# Side-chain variation in a minibinder against an ArpU family transcriptional regulator

The target was an ArpU family transcriptional regulator, or possibly a single domain of it. Its site comprised a largely helical stretch rich in charged residues and a neighbouring methionine-rich segment running from a helix into a loop.

Target sequence: MEQLAFFPEITNEEYKDIQREVAKALLNYRALKVRMINQEECAAENISSPFVEIRNTKKIKDIKYIQMKRALEHALDPEQREIIERKYLNNGLMSDKAVKAQMMMENNWFYTQKRHAIMALAEALLII

Starting sequence of the 64-residue minibinder: MSEETFEKWRELRQIAYEALTERAPGDPALQKRLHAIYRRIQRKAVRTGDVDAGIAQLKRELAQ

Computed backbone of the complex, before any changes:
Amino acid sequence: MEQLAFFPEITNEEYKDIQREVAKALLNYRALKVRMINQEECAAENISSPFVEIRNTKKIKDIKYIQMKRALEHALDPEQREIIERKYLNNGLMSDKAVKAQMMMENNWFYTQKRHAIMALAEALLII
Amino acid sequence: MSEETFEKWRELRQIAYEALTERAPGDPALQKRLHAIYRRIQRKAVRTGDVDAGIAQLKRELAQ
């Protein structure tokens, strides 16, 4: 199918590495989202953070947040984004079986869309 | 897409999910028909970029 041809053939081993790195970034993004909300609250209340700062990593974490947010908003179609949100970004890592069932998707279509979503995020995040 | 737009895509799916689980338990023919209605409307909404139209259309067809 012509749409599948714009993703060059990769090995299963390469895909597993890509998926692992994208998954790590997505799971870290959960904390970065909460971090951004807390930063905005402190700014709105005109206060410093009420917790002790151990490490000064603000700039990198702000950039990581913005880049992942942009990737999720622009690199994925709605079905792909919903797969990623349910699997990685809600209350923990959900199994593929559970996500597929909640989304009422057929097996082959689910894994095709998930693979496309992972590869699109990898591209958008400069992982590949 | 914005968070607001993404939540509308989730609403579209939720409407279909509730119809399938609440109205068609144990009725495979009705399940197949409701799923087909959802998929057609969802695909059109993706093609046109108009999820609000998709939600309105799904509600109309499920009322039939």

All structures and binding outcomes described here were computed predictions, and none was measured. Each variant was made from the current lead, the best design up to that point, and compared with it.

In the starting model, the binder's N-terminus and first helix lay along target Glu73, Pro78, Glu79, Arg81, Glu82, Glu85 and Arg86, and reached Met103 and Met104. Its second helix also met target Glu79 and Met104.

## The charged helix and its margins

Predicted binding under Phe6Arg and His35Lys was impaired. Binder Phe6 had rested against target Arg81, Glu82 and Glu85, while His35 had hydrogen-bonded to the backbone of target Met104. The variant could not be placed reliably on the target, and the effects of the two mutations could not be separated.

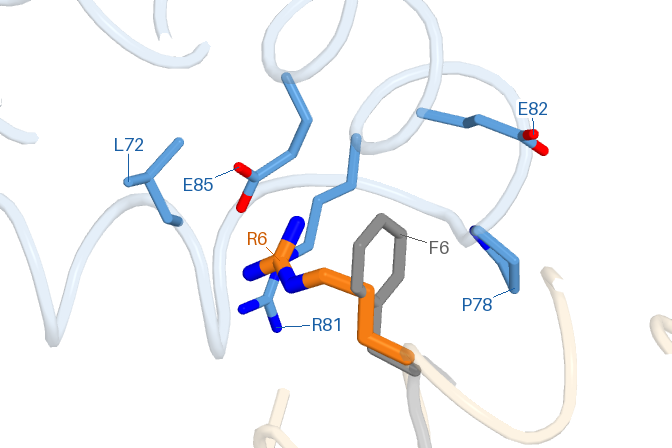
Phe6Arg overlaid on the earlier pose near target Arg81, Glu82 and Glu85, with the old side chain gray, the new one orange and target residues blue. Dashes in these pictures mark polar contacts in a single prediction; the text goes by what most predictions agree on, which may be fewer bonds.

Computed affinity after Leu34Tyr stood about level with that of the starting design, which remained the current lead. Neither side chain at this second-helix position made lasting contact with the target.

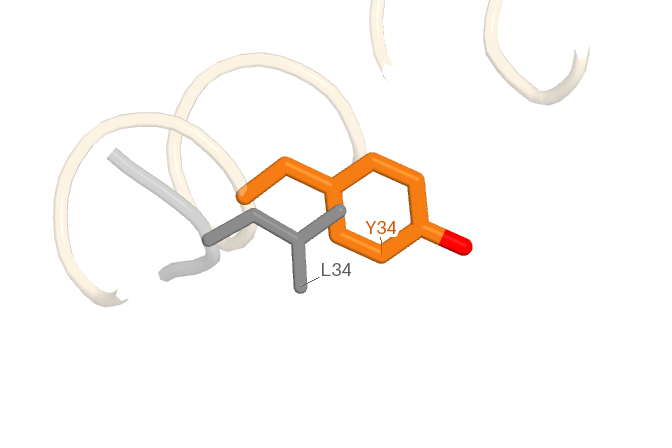
Leu34Tyr, with no target residue near enough to be drawn.

Phe6Arg combined with Arg10Asn weakened modelled binding. Replacing binder Arg10 removed a positive charge that had lain near target Arg86, but the variant yielded no dependable complex. Both variants carrying Phe6Arg had fared poorly, which suggested a role for the ring's packing without isolating it.

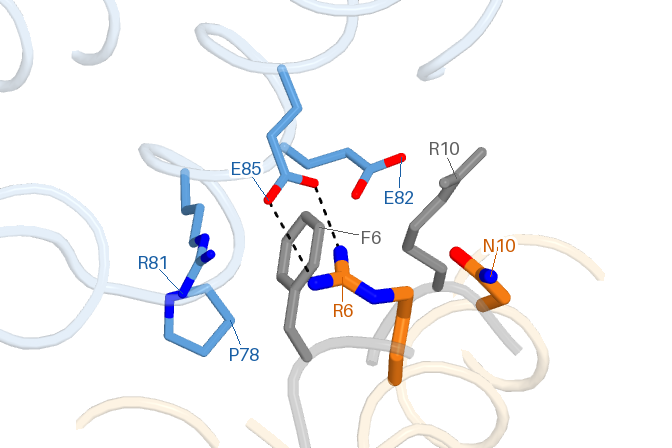
Phe6Arg and Arg10Asn beside target Pro78, Arg81, Glu82 and Glu85.

The predicted effect of Gln42Tyr was favorable for binding. The glutamine, on the second helix, had made no persistent contact, whereas the tyrosine lay against target Glu79 and hydrogen-bonded to its backbone. A long, rigid side chain ending in a hydroxyl plausibly suited this gap. Binder Arg10 also gained a salt bridge to target Glu82, and the variant became the current lead.

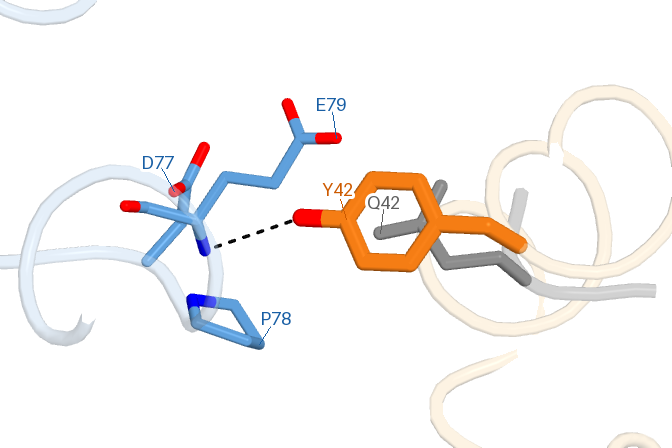
Gln42Tyr beside target Asp77, Pro78 and Glu79.

With Trp9Lys, the modelled association seemed to deteriorate sharply. Binder Trp9 had covered target Pro78, and the lysine variant had no well-defined placement. Proline rings pack well against aromatic faces, which a flexible, charged lysine probably could not replace.

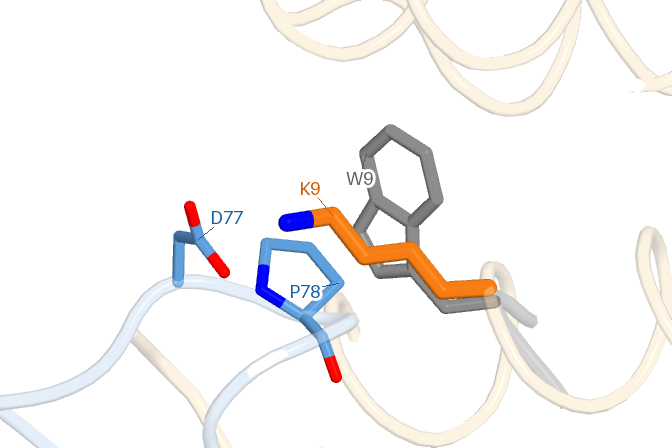
Trp9Lys overlaid on the earlier pose near target Asp77 and Pro78.

Once Phe6Asn and Tyr42His were introduced, the binder was predicted to bind much more loosely. Smaller polar side chains replaced both the phenylalanine lying along the target's charged helix and the tyrosine at target Glu79. Lost packing was a plausible cause, although no reliable complex was available to show it.

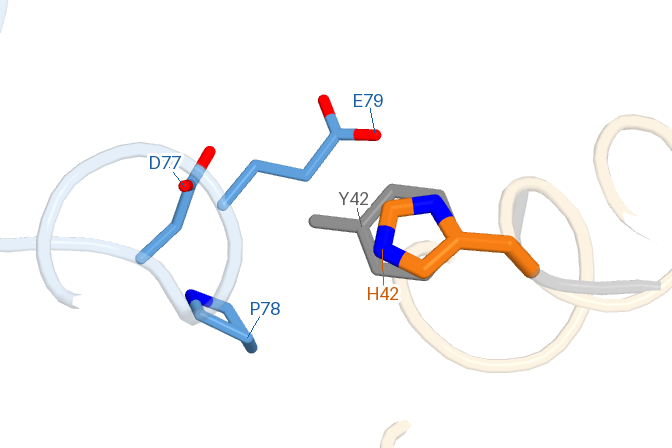
Tyr42His overlaid on the earlier pose near target Asp77, Pro78 and Glu79.

## The second helix and the methionine loop

Computed binding under Arg39Asn was impaired. Binder Arg39, paired with target Glu79 in the starting design, lay against target Trp109 in the current lead. Asparagine kept no stable contact, probably because it was too short, and the salt bridge between binder Arg10 and target Glu82 also disappeared.

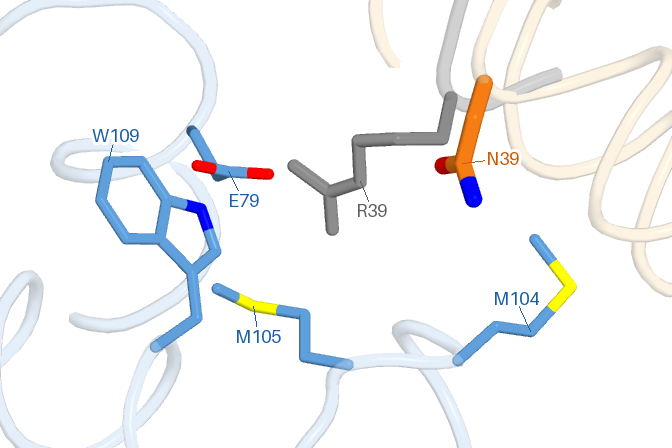
Arg39Asn with target Glu79, Met104, Met105 and Trp109.

Predicted affinity after Phe6Thr and Arg39Asp stood below that of the current lead. The mutations removed the ring from binder position 6 and reversed the charge at position 39, where aspartate might have been repelled by target Glu79. The variant's placement was too uncertain to distinguish these explanations.

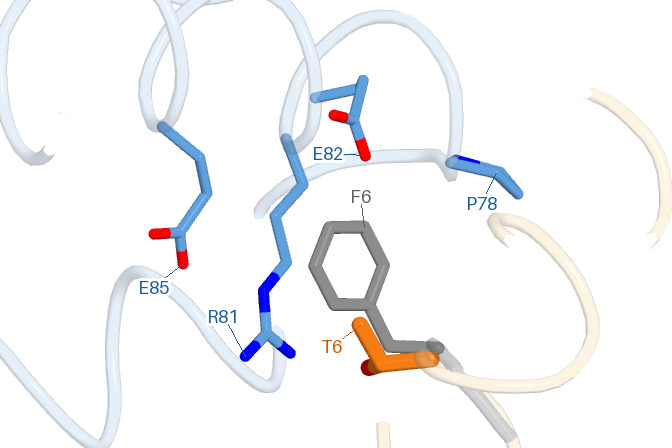
Phe6Thr overlaid on the earlier pose near target Arg81, Glu82 and Glu85.

His35Ile greatly strengthened predicted binding. In the current lead, binder His35 only grazed target Met104; isoleucine packed against it, and binder Ala16 now did so too. A branched hydrocarbon probably matched the nonpolar methionine better than a polar imidazole had. This variant, carrying Ile35 and Tyr42, became the current lead.

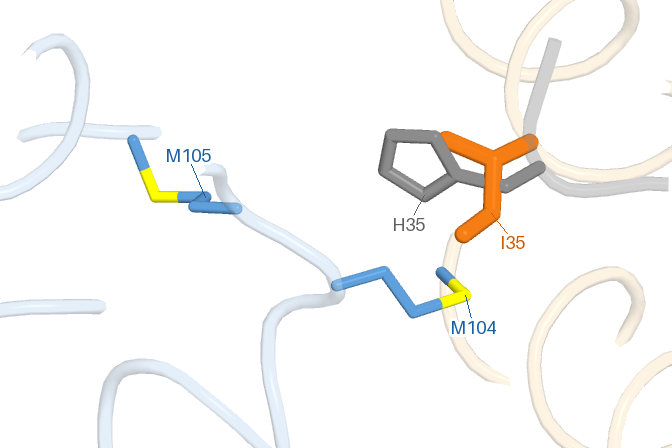
His35Ile beside target Met104 and Met105.

## Along the binder's first helix

The computed effect of Glu7Lys with Arg10Asn was strongly unfavorable for binding. Binder position 7 made no sustained contact in either form. Arg10 had both packed against target Glu82 and formed a salt bridge with it, whereas asparagine scarcely reached it. Binder Arg13 gained a hydrogen bond to the backbone of target Gln102, evidently without compensating. Reduced packing at position 10 may have mattered, but so may the charge reversal at position 7.

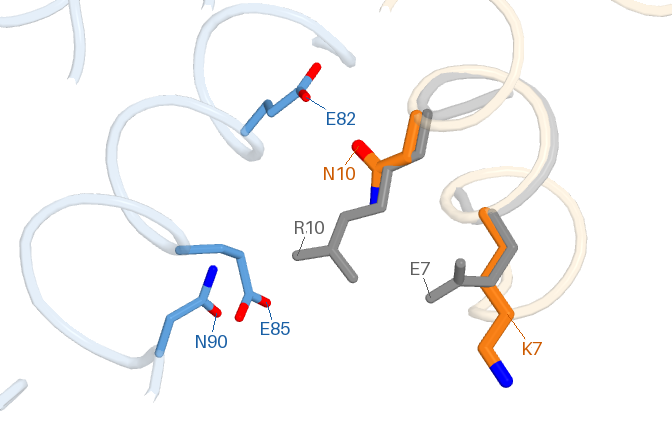
Arg10Asn and Glu7Lys with target Glu82, Glu85 and Asn90.

With Glu3Ser and Leu20Val, the predicted association seemed to hold, and the current lead was retained. Serine gave up the salt bridge from binder Glu3 to target Arg81, but also removed a negative charge near target Glu73, so these changes may have cancelled. Valine preserved the leucine's contact with target Met104, although binder Ala16 lost its own.

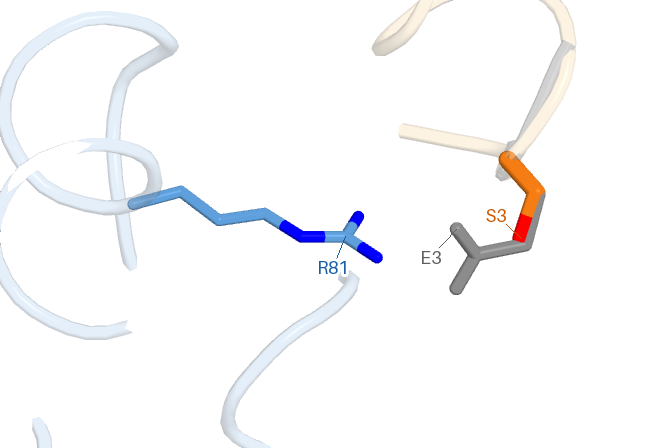
Glu3Ser beside target Arg81.

Once Leu20Gln was introduced, the binder was expected to bind more loosely. Glutamine still lay against target Met104, so a lost contact did not explain the result. Since valine had been tolerated, the polar amide was perhaps a poorer neighbour for methionine than either hydrocarbon.

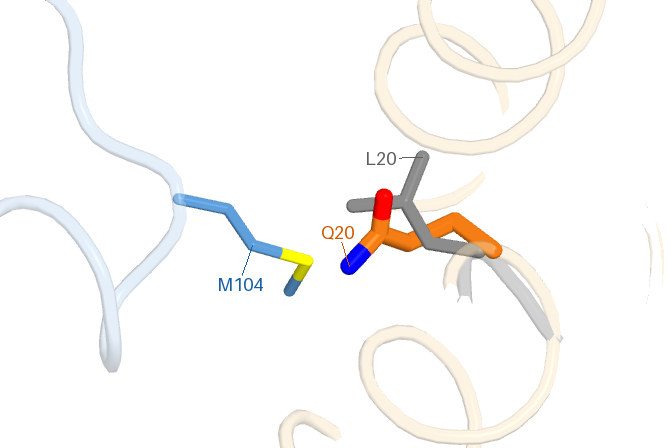
Leu20Gln beside target Met104.

Modelled binding under Trp9Phe and Arg10Val was greatly improved. Phenylalanine kept an aromatic ring on target Pro78, and valine kept the packing on target Glu82 without the salt bridge. Elsewhere, binder Tyr38 gained a hydrogen bond to target Glu79, and binder Arg13 and Arg39 bonded to the backbones of target Gln102 and Met103, respectively. Binder Met1 lost its backbone hydrogen bond to target Arg81. The smaller side chains may have let both helices settle more favorably, though neither mutation could be credited alone. Both were carried into the current lead.

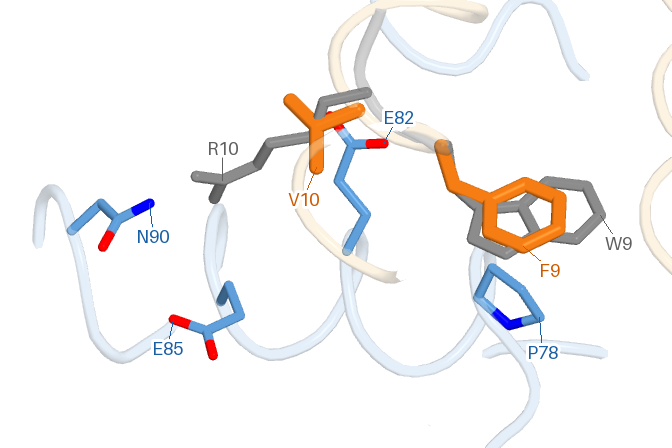
Arg10Val and Trp9Phe with target Pro78, Glu82 and Glu85.

## The centre of the site and the binder's N-terminus

Computed affinity after Arg13Gln and Tyr38Trp stood far below that of the current lead. Binder Gln13 kept much of the arginine's packing and hydrogen-bonded to target Arg86, but could not form the salt bridge to target Glu82. Trp38 stayed on target Met104 without the tyrosine's hydrogen bond to Glu79. Binder Ile35, Arg39 and Tyr42 also lost contacts, suggesting a wider disturbance of the second helix.

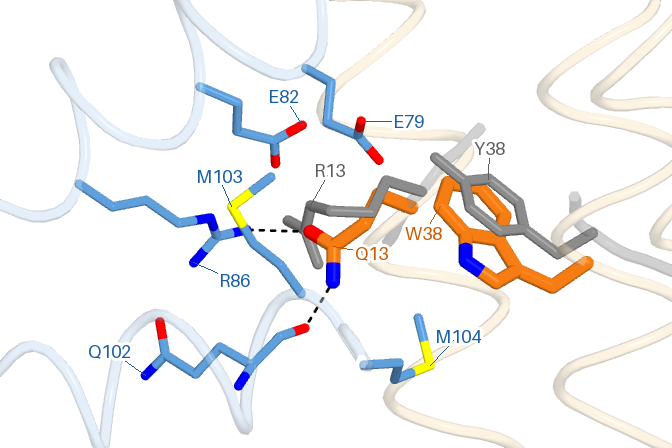
Arg13Gln and Tyr38Trp with target Glu79, Glu82, Arg86 and Met104.

Met1Lys together with Arg13Gln severely weakened predicted binding. Binder Met1 had lain on target Pro78 and shared a main-chain hydrogen bond with target Glu73. No trustworthy complex emerged; the recurrence of Arg13Gln pointed to the missing charge at position 13, but a cost from Met1Lys could not be excluded.

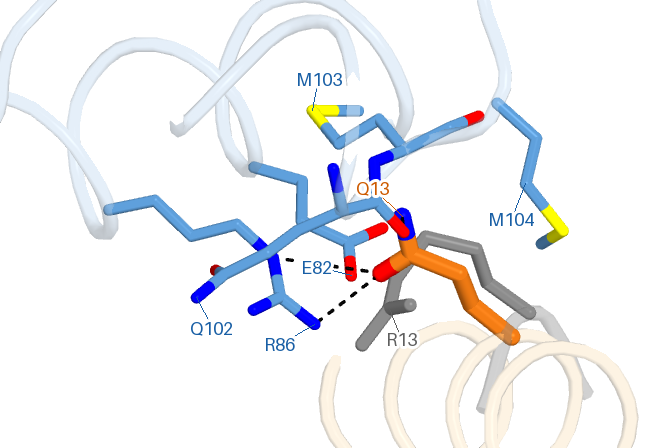
Arg13Gln with target Glu82, Arg86, Gln102 and Met103.

The modelled effect of Glu3Asn with Tyr42His was strongly unfavorable for binding. Binder Asn3 replaced the salt bridge to target Arg81 with a hydrogen bond, while His42 lost the tyrosine's hold on target Pro78 and Glu79. Hydrogen bonds from binder Tyr38 and Arg39 were lost as well. The earlier tolerance of serine at position 3 made Tyr42His the likelier cause, although it was never tested alone.

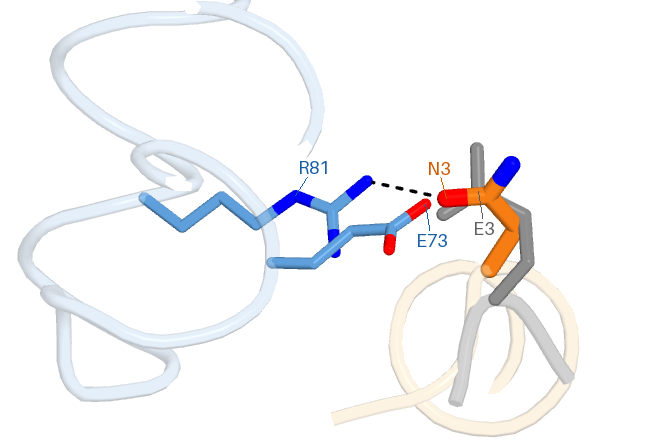
Glu3Asn beside target Glu73 and Arg81.

With Tyr17Thr and Tyr38Arg, the computed association seemed to deteriorate markedly. Binder Tyr17 had spanned target Ala101, Gln102 and Met104, whereas threonine reached only Met104. Binder Arg38 hydrogen-bonded to the backbones of target Met103 and Met104, but gave up the tyrosine's bond to Glu79 and its packing on Met104. Binder Arg13 also shifted, gaining a salt bridge to target Glu79. The new polar contacts apparently did not make up for the lost aromatic surfaces.

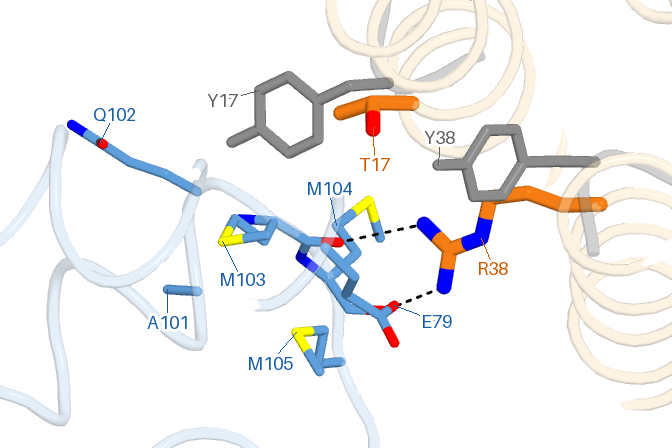
Tyr17Thr and Tyr38Arg with target Glu79, Ala101, Gln102, Met103 and Met104.

Once Arg13Ala was introduced, the binder was predicted to bind far more loosely. Binder Arg13 had packed against target Glu82 and Met103, paired with the charge of Glu82 and hydrogen-bonded to the Gln102 backbone. Alanine merely brushed target Glu82 and Met104, and binder Tyr38, Arg39 and Val46 lost contacts too. This single mutation suggested that the arginine linked the two parts of the site, despite its proximity to the like-charged target Arg86.

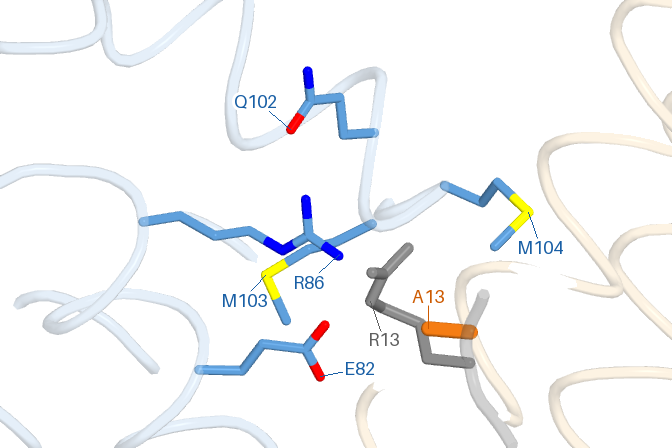
Arg13Ala with target Glu82, Arg86, Gln102, Met103 and Met104.

## The interface as a whole

The best design overall carried Trp9Phe, Arg10Val, His35Ile and Gln42Tyr. It was predicted to bind far better than the starting design, and its interface was modelled with confidence.

Final sequence: MSEETFEKFVELRQIAYEALTERAPGDPALQKRLIAIYRRIYRKAVRTGDVDAGIAQLKRELAQ

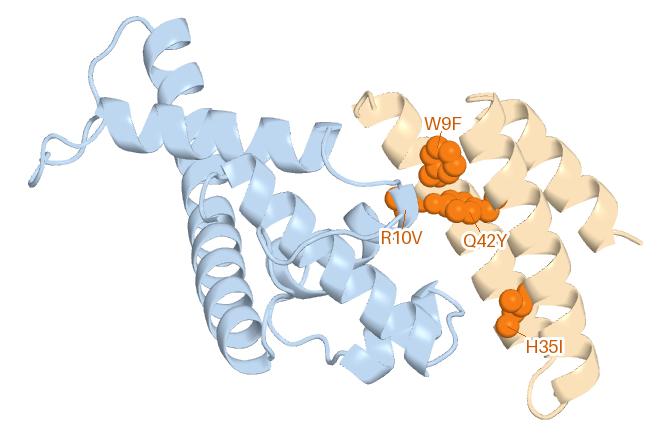
The final complex, with the target pale blue, the binder pale orange and the side chains that differ from the start as orange spheres.

Along the target's charged helix, the predictions favored close packing around a well-placed charge, binder Arg13, which reached from target Glu82 to Gln102 and Met103. They favored an aromatic ring at binder position 9 over target Pro78, best as phenylalanine paired with Val10, and Tyr42 against target Pro78 and Glu79. Around target Met104, they favored nonpolar binder side chains: isoleucine at position 35 and leucine or valine at position 20. The long Arg39 was preferred to asparagine. Binder Met1, Phe6, Tyr17 and Tyr38 also appeared worth retaining, although each was changed only alongside another residue.

The predictions argued against shortening Arg13, placing lysine over target Pro78, or making binder position 20 polar. Less directly, they disfavored exchanging the interface's aromatic rings for small or charged side chains. Binder position 34, and probably position 3, allowed more freedom.